# Side-chain replacements in a minibinder against a PadR family regulator

This site on a DNA-binding PadR family transcriptional regulator from Erwiniaceae poses a problem of mixed chemistry. Its helices present tyrosine and proline rings and the bare backbone of glycine, while arginine, lysine and glutamate lie nearby. A binder has to cover the nonpolar surface while leaving polar groups access to water or a partner.

Target sequence: MKKTLHPQESNVDESKKASDSGKNQARRGKAFTRTELVLLVLHLIRLNPTHGYEVITSIRDYSQGVYRPSPGVIYPILTSIEEEKYATTIESGGGKKQYSLTAAGEAFLARHHEALRDTLIKMKKLVVSQTQKDPLIEEAFEKLKFSLRTLTTNRTINTDERAAIVDAIIEASEKIRRI

Starting sequence of the 64-residue minibinder: SYLMRMYLYAKRSGMTADEMETYFNKFVKEFMKKYKRGELTDEDEEAMDLMYDHFEEVMRRAAQ

Predicted starting complex, target first:
């Protein structure tokens, strides 16, 4: 009695979720269907072999911090893609799993390339909608990026300069989180 | 729930990165047992979120 996750069952649920767009709430962690997340996870693993705990961080980073999937959704997906042999793992002593895509995983993404493309477009739209809201905040962030680029243009920073930059950014992040 | 108690233990125990990796994998195995049986509660899912956040913090600190 082997439990197998099939894209066809996810596709059926996917159509019901698509029809629910008109009452969509600001529910974090539910912005994507399970089927969309499977495609996104496989896509990110294809780009860089990764550990399971890095997948959530990779999705968050890919979305520029706007979206973070629930571990309770991602870990069942990781288990399923391994069981379906879309990805393989190497596990060493401490129980760390590093995932890389198999030929079957590549074929799955190729077969579902339109759904993957639509998922990536949906992610881009989410990022745009969540980051185009406060021109003063956006201008401040652009000023920071310009300062960093200017500092590193045409010269190499030393270890002390790197530490100071890192500390300043971390301090700013911590102050923002306390708001 | 048993998963919530596992999280609380991990948070107070001061585990090394290696101990935390082993413990987190045990936690995930227990979570997946309930997931496959359809027995996860809201508390179990909260415990997973909390445990993952703690695990990620421990692993991130050790990588620096």
């Amino acid at each position: 009695m082997k439990k197998t996750l099939h894209p066809q069952e996810s596709n059926v649920d996917e159509s019901k979720k698509a029809s629910d767009s008109g009452k969509n709430q600001a529910r974090r962690g539910k912005a994507f269907t399970r089927t969309e997340l499977v495609l996104l996870v496989l896509h990110l693993i294809r780009l860089n072999p990764t550990h399971g705990y890095e997948v959530i961080t990779s999705i968050r980073d890919y979305s520029q911090g706007v979206y973070r999937p629930s571990p309770g959704v991602i870990y069942p997906i990781l288990t399923s893609i391994e069981e379906e042999k879309y990805a393989t793992t190497i596990e060493s002593g401490g129980g760390k799993k590093q995932y890389s895509l198999t030929a079957a995983g590549e074929a799955f993404l190729a077969r579902h390339h339109e759904a993957l493309r639509d998922t990536l477009i949906k992610m881009k739209k989410l990022v745009v909608s969540q980051t185009q809201k406060d021109p003063l905040i956006e201008e401040a962030f652009e000023k920071l990026k310009f300062s960093l680029r200017t500092l590193t243009t045409n010269r190499t920073i030393n270890t002390d300069e790197r530490a100071a930059i890192v500390d300043a950014i971390i301090e700013a992040s911590e102050k923002i989180r306390r708001i | 729930s048993y998963l919530m108690r596992m999280y609380l233990y991990a948070k107070r125990s001061g585990m090394t990165a290696d101990e935390m990796e082993t413990y987190f994998n045990k936690f995930v195995k227990e979570f997946m047992k309930k997931y496959k049986r359809g027995e996860l509660t809201d508390e179990d899912e909260e415990a997973m979120d909390l445990m993952y956040d703690h695990f990620e913090e421990v692993m991130r600190r050790a990588a620096q």

All structures and changes in binding described here are computed predictions, and none has been measured.

The starting binder engages the target through helices 2 and 3. On helix 2, its Phe24, Val28, Phe31, Met32 and Tyr35 together cover target Gly72, Tyr75, Pro76 and Thr79. On helix 3, its Met48, Tyr52 and Phe55 meet target Tyr53, Ile56, Pro71 and Tyr75. Both helices also form salt bridges with the target.

## Round 1: Thr22Ile

Relative to the starting design, Thr22Ile leaves the predicted association with the target about the same. Binder Thr22, on helix 2, shares a backbone-to-backbone hydrogen bond with target Gly94, whereas isoleucine makes no lasting contact. That bond therefore seems to contribute little, and the starting design is kept.

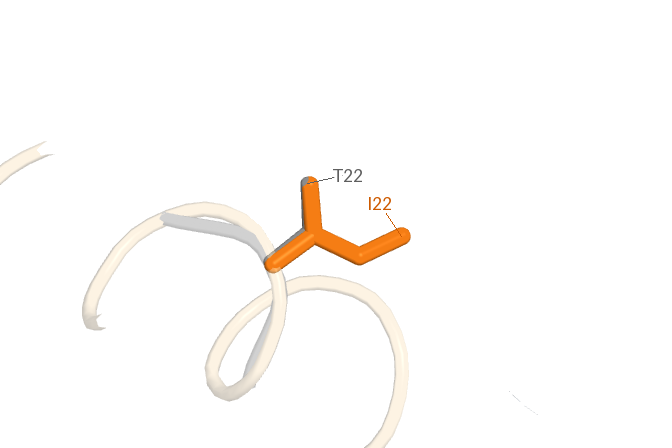
Thr22Ile, with the old binder laid onto the new pose, the old side chain gray and the new one orange; target residues, blue in close-ups, are too distant to be drawn here. The close-ups each come from a single predicted structure, whose polar contacts are dashed; the text counts only contacts that most of the models share.

## Round 2: Phe31Val

If the binder takes on Phe31Val, its engagement with the target is predicted to be severely impaired. Binder Phe31, on helix 2, rests against target Gly72 and Pro76, but the valine variant cannot be placed reliably on the target. Glycine leaves its backbone open to a flat ring, and a short, branched side chain probably cannot reach that surface. Phenylalanine stays.

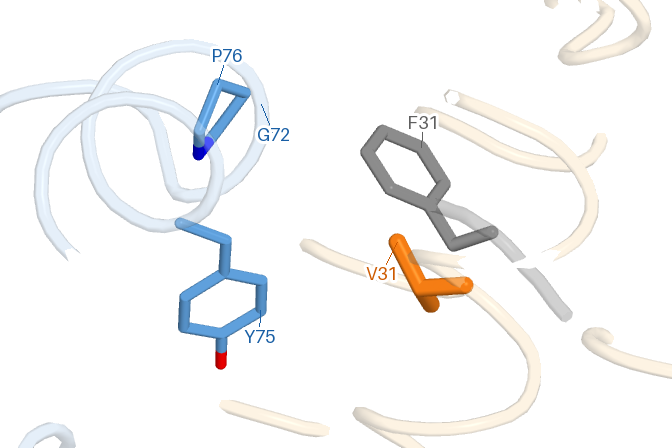
Phe31Val beside target Gly72, Tyr75 and Pro76.

## Round 3: Phe24Leu

The binder with Phe24Leu is expected to bind about as avidly as the best design so far. On helix 2, phenylalanine lies against target Tyr75, while leucine only grazes target Tyr53 and Tyr75. New contacts may offset the looser fit: binder Glu21 meets target Tyr53, and binder Glu56 pairs with target Arg68. The replacement is not carried forward.

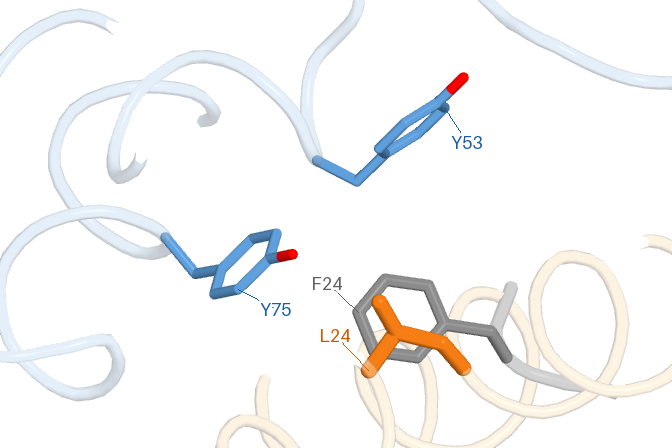
Phe24Leu with target Tyr53 and Tyr75.

## Round 4: Met32Tyr

In silico, the Met32Tyr variant's affinity declines sharply relative to the best design so far. Binder Met32, on helix 2, fits against target Pro76 and Thr79. Tyrosine keeps Thr79 but trades Pro76 for target Tyr75, touching it and hydrogen bonding to its backbone. Binder Phe31, Tyr35 and Met48 also gain contacts, so the contacts alone do not explain the decline. A rigid ring may fit less comfortably than flexible methionine, which is retained.

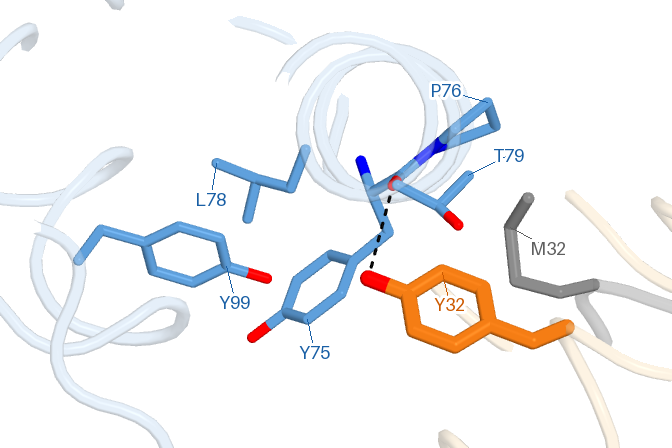
Met32Tyr among target Tyr75, Pro76, Leu78, Thr79 and Tyr99.

## Round 5: Leu40Val

The predicted effect of Leu40Val is that binding gets neither appreciably stronger nor weaker. Position 40 lies in a binder loop, and neither side chain holds a contact with the target, which presumably explains the indifference. Leucine remains.

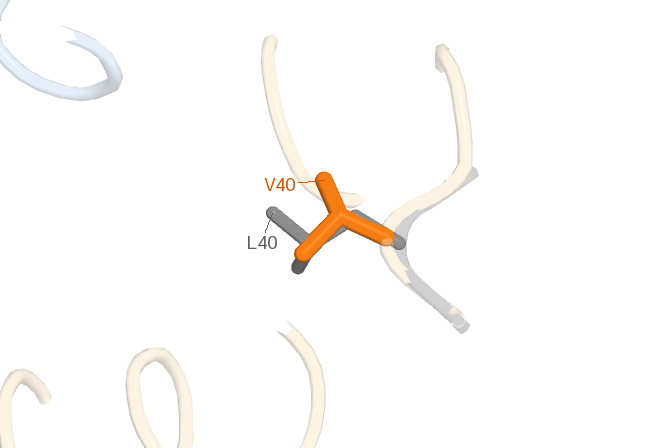
Leu40Val, with the old binder laid onto the new pose and no target residue near enough to draw.

## Round 6: Phe24Tyr

Relative to the best design so far, Phe24Tyr strengthens the predicted association with the target. The ring still lies against target Tyr75, and the residue now hydrogen bonds to it as well. Since leucine here makes little difference, the benefit plausibly comes from the added hydroxyl, which allows a polar bond without sacrificing packing.

Shifts elsewhere may also contribute. Binder Met32 reaches target Tyr75, and binder Asp49 forms a salt bridge with target Arg68, while binder Phe31 leaves target Pro76. Binder Tyr52 loses contact with target Tyr75 and moves its hydrogen bond from the backbone of target Tyr53 to target Thr57. Phe24Tyr is carried forward.

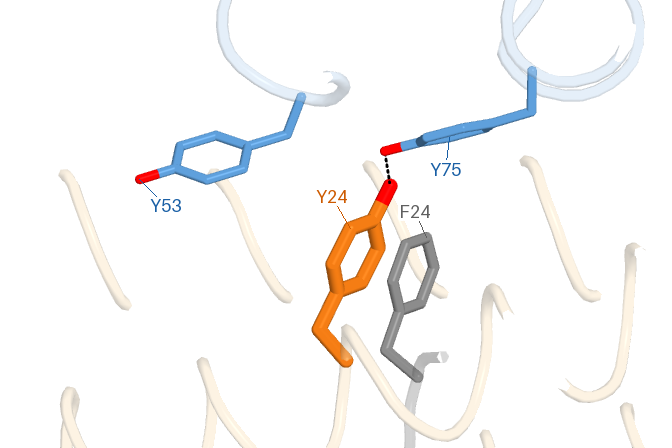
Phe24Tyr with target Tyr53 and Tyr75.

## Round 7: Phe31Met

If the binder takes on Phe31Met, its modelled engagement with the target is greatly impaired. Phenylalanine covers target Gly72, whereas methionine settles on target Tyr75. Binder Met48 moves the opposite way, from Tyr75 to Gly72. Hydrophobicity alone appears insufficient at position 31, perhaps because a flexible chain lacks the ring's broad face. The replacement is dropped.

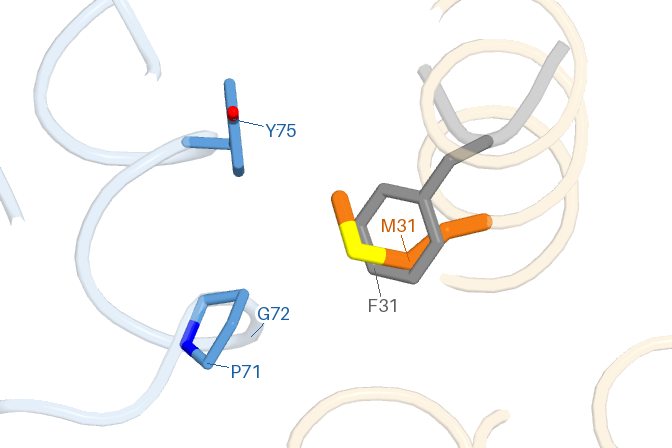
Phe31Met near target Pro71, Gly72 and Tyr75.

## Round 8: Phe31Tyr

The binder with Phe31Tyr is predicted to bind about as avidly as the best design so far. Tyrosine covers target Gly72 as phenylalanine does, and binder Thr22 gains a contact with target Gly94. Alongside valine and methionine, this suggests that the aromatic ring is what matters, with the hydroxyl merely tolerated. Phe31 is kept.

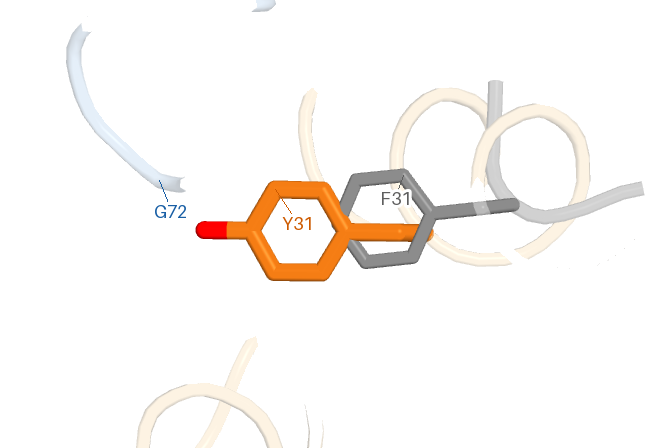
Phe31Tyr beside target Gly72.

## Round 9: Glu56Phe

The Glu56Phe variant's computed affinity declines relative to the best design so far. Binder Glu56, on helix 3, forms a salt bridge with target Arg60, while phenylalanine leans on target Thr57 instead. Binder Tyr52 regains its hydrogen bond to the backbone of target Tyr53 but parts from target Arg68. The new nonpolar contact apparently does not repay the lost charge pair, and glutamate stays.

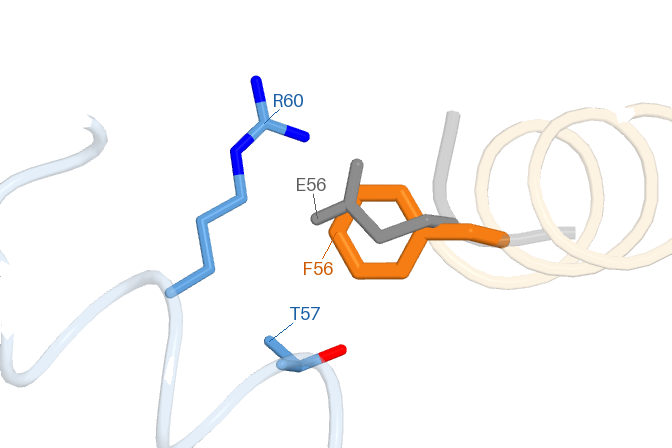
Glu56Phe with target Thr57 and Arg60.

## Round 10: Tyr52Asn

The expected effect of Tyr52Asn is that binding gets much weaker. Binder Tyr52, on helix 3, nestles against target Ile56, Arg68 and Pro71 and hydrogen bonds to target Thr57. With asparagine, no dependable bound arrangement emerges. A small amide can form hydrogen bonds but probably cannot fill the space that the ring occupies. The replacement is set aside.

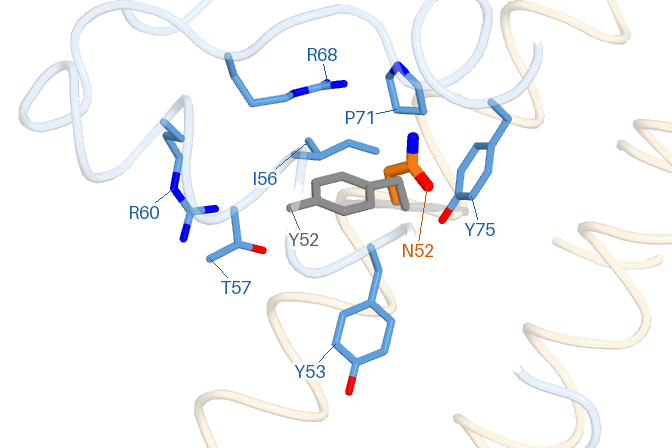
Tyr52Asn laid onto the earlier design's pose, with target residues including Ile56, Thr57, Arg68 and Pro71.

## Round 11: Asp53Tyr

Relative to the best design so far, Asp53Tyr greatly weakens the predicted association. Binder Asp53, on helix 3, forms a salt bridge with target Arg68. Tyrosine touches that arginine and hydrogen bonds to it, but offers no negative charge. The arginine also loses its salt bridge with binder Asp49 and its packing with binder Tyr52, so the cost may reflect disruption of the whole cluster. Aspartate is retained.

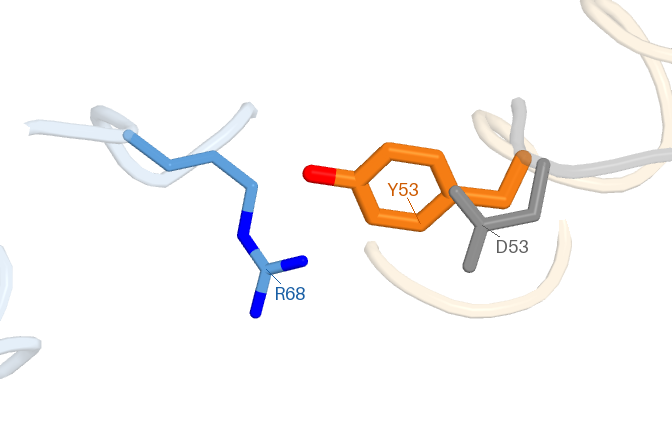
Asp53Tyr beside target Arg68.

## Round 12: Phe31Asp

If the binder takes on Phe31Asp, its engagement is expected to be severely impaired. The ring over target Gly72 is gone, and the variant's position on the target becomes uncertain. Aspartate is short, like valine, and burying its charge would probably add a further penalty. Phenylalanine again stays.

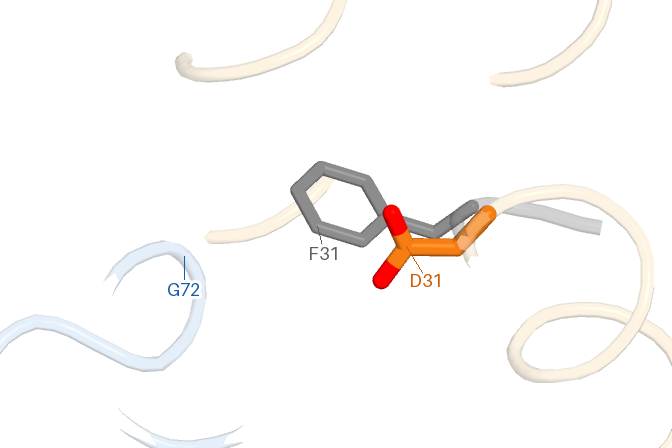
Phe31Asp laid onto the earlier design's pose, with target Gly72.

## Round 13: Tyr52Phe

The binder with Tyr52Phe is predicted to bind more avidly than the best design so far. Removing the hydroxyl ends the hydrogen bond to target Thr57, but the ring keeps target Ile56, Arg68 and Pro71 and now also lies against target Tyr53. Taken with the asparagine result, this suggests that the position rewards nonpolar bulk, and that the hydroxyl's bond may not repay the cost of shedding water. Tyr52Phe is carried forward.

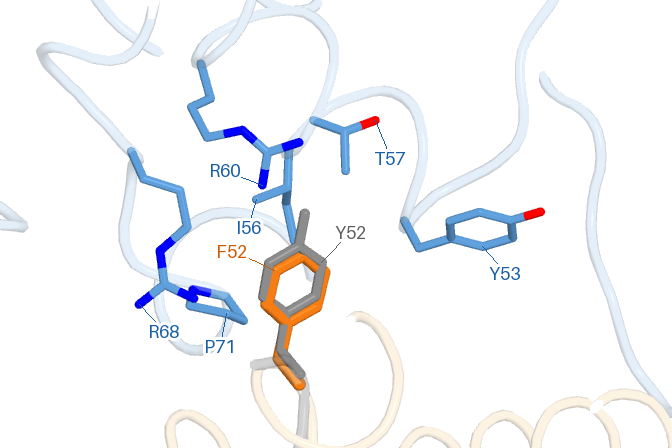
Tyr52Phe among target Tyr53, Ile56, Thr57, Arg60, Arg68 and Pro71.

## Round 14: Glu45Asp

In silico, the Glu45Asp variant's affinity is roughly on par with the best design so far. Binder Glu45, on helix 3, only brushes target Gly72, and the shorter aspartate makes no persistent contact. With the charge preserved, there seems little to lose. Glutamate remains.

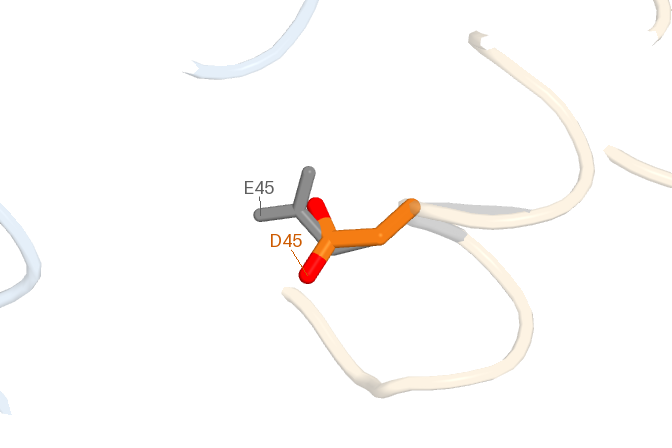
Glu45Asp, with the old binder laid onto the new pose and no target residue close enough to show.

## Round 15: Asp49His

The predicted effect of Asp49His is that binding gets weaker. Binder Asp49, on helix 3, forms a salt bridge with target Arg68. Histidine instead hydrogen bonds to target Arg27, Arg68 and Ser70 and rests against the serine. Despite these added contacts, a mostly neutral ring probably suits the arginine-rich surroundings less well than a carboxylate. Aspartate is kept.

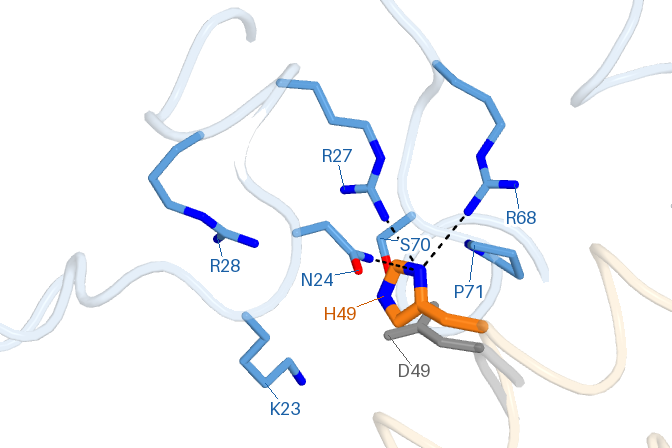
Asp49His with target residues including Arg27, Arg28, Arg68 and Ser70.

## The final design and what the target wants

The best design overall is Phe24Tyr + Tyr52Phe. It is predicted to bind far better than the starting design, and its interface is modelled with confidence.

Final sequence: SYLMRMYLYAKRSGMTADEMETYYNKFVKEFMKKYKRGELTDEDEEAMDLMFDHFEEVMRRAAQ

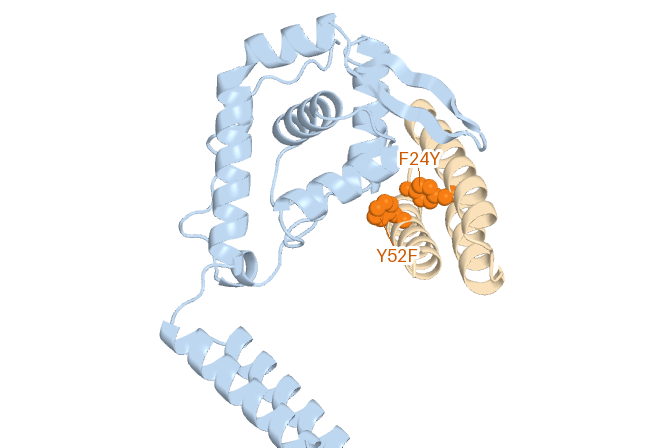
The final complex, with the target pale blue, the binder pale orange and the side chains of Phe24Tyr + Tyr52Phe as orange spheres.

The predictions favor an aromatic core, with each ring matched to its surroundings. Binder position 24 does best with tyrosine, which hydrogen bonds to target Tyr75. Position 31 accepts phenylalanine or tyrosine over target Gly72, and position 52 prefers phenylalanine against target Tyr53, Ile56, Arg68 and Pro71. At binder position 32, methionine is strongly favored over tyrosine.

Around this core, the predictions favor acidic side chains, with binder Asp49 and Asp53 facing target Arg68 and binder Glu56 facing target Arg60. The replacements tried at binder positions 22, 40 and 45 matter little. The changes to avoid, by these predictions, are removing the ring at position 31 or 52 and exchanging these salt bridges for neutral rings, even when those rings make additional contacts.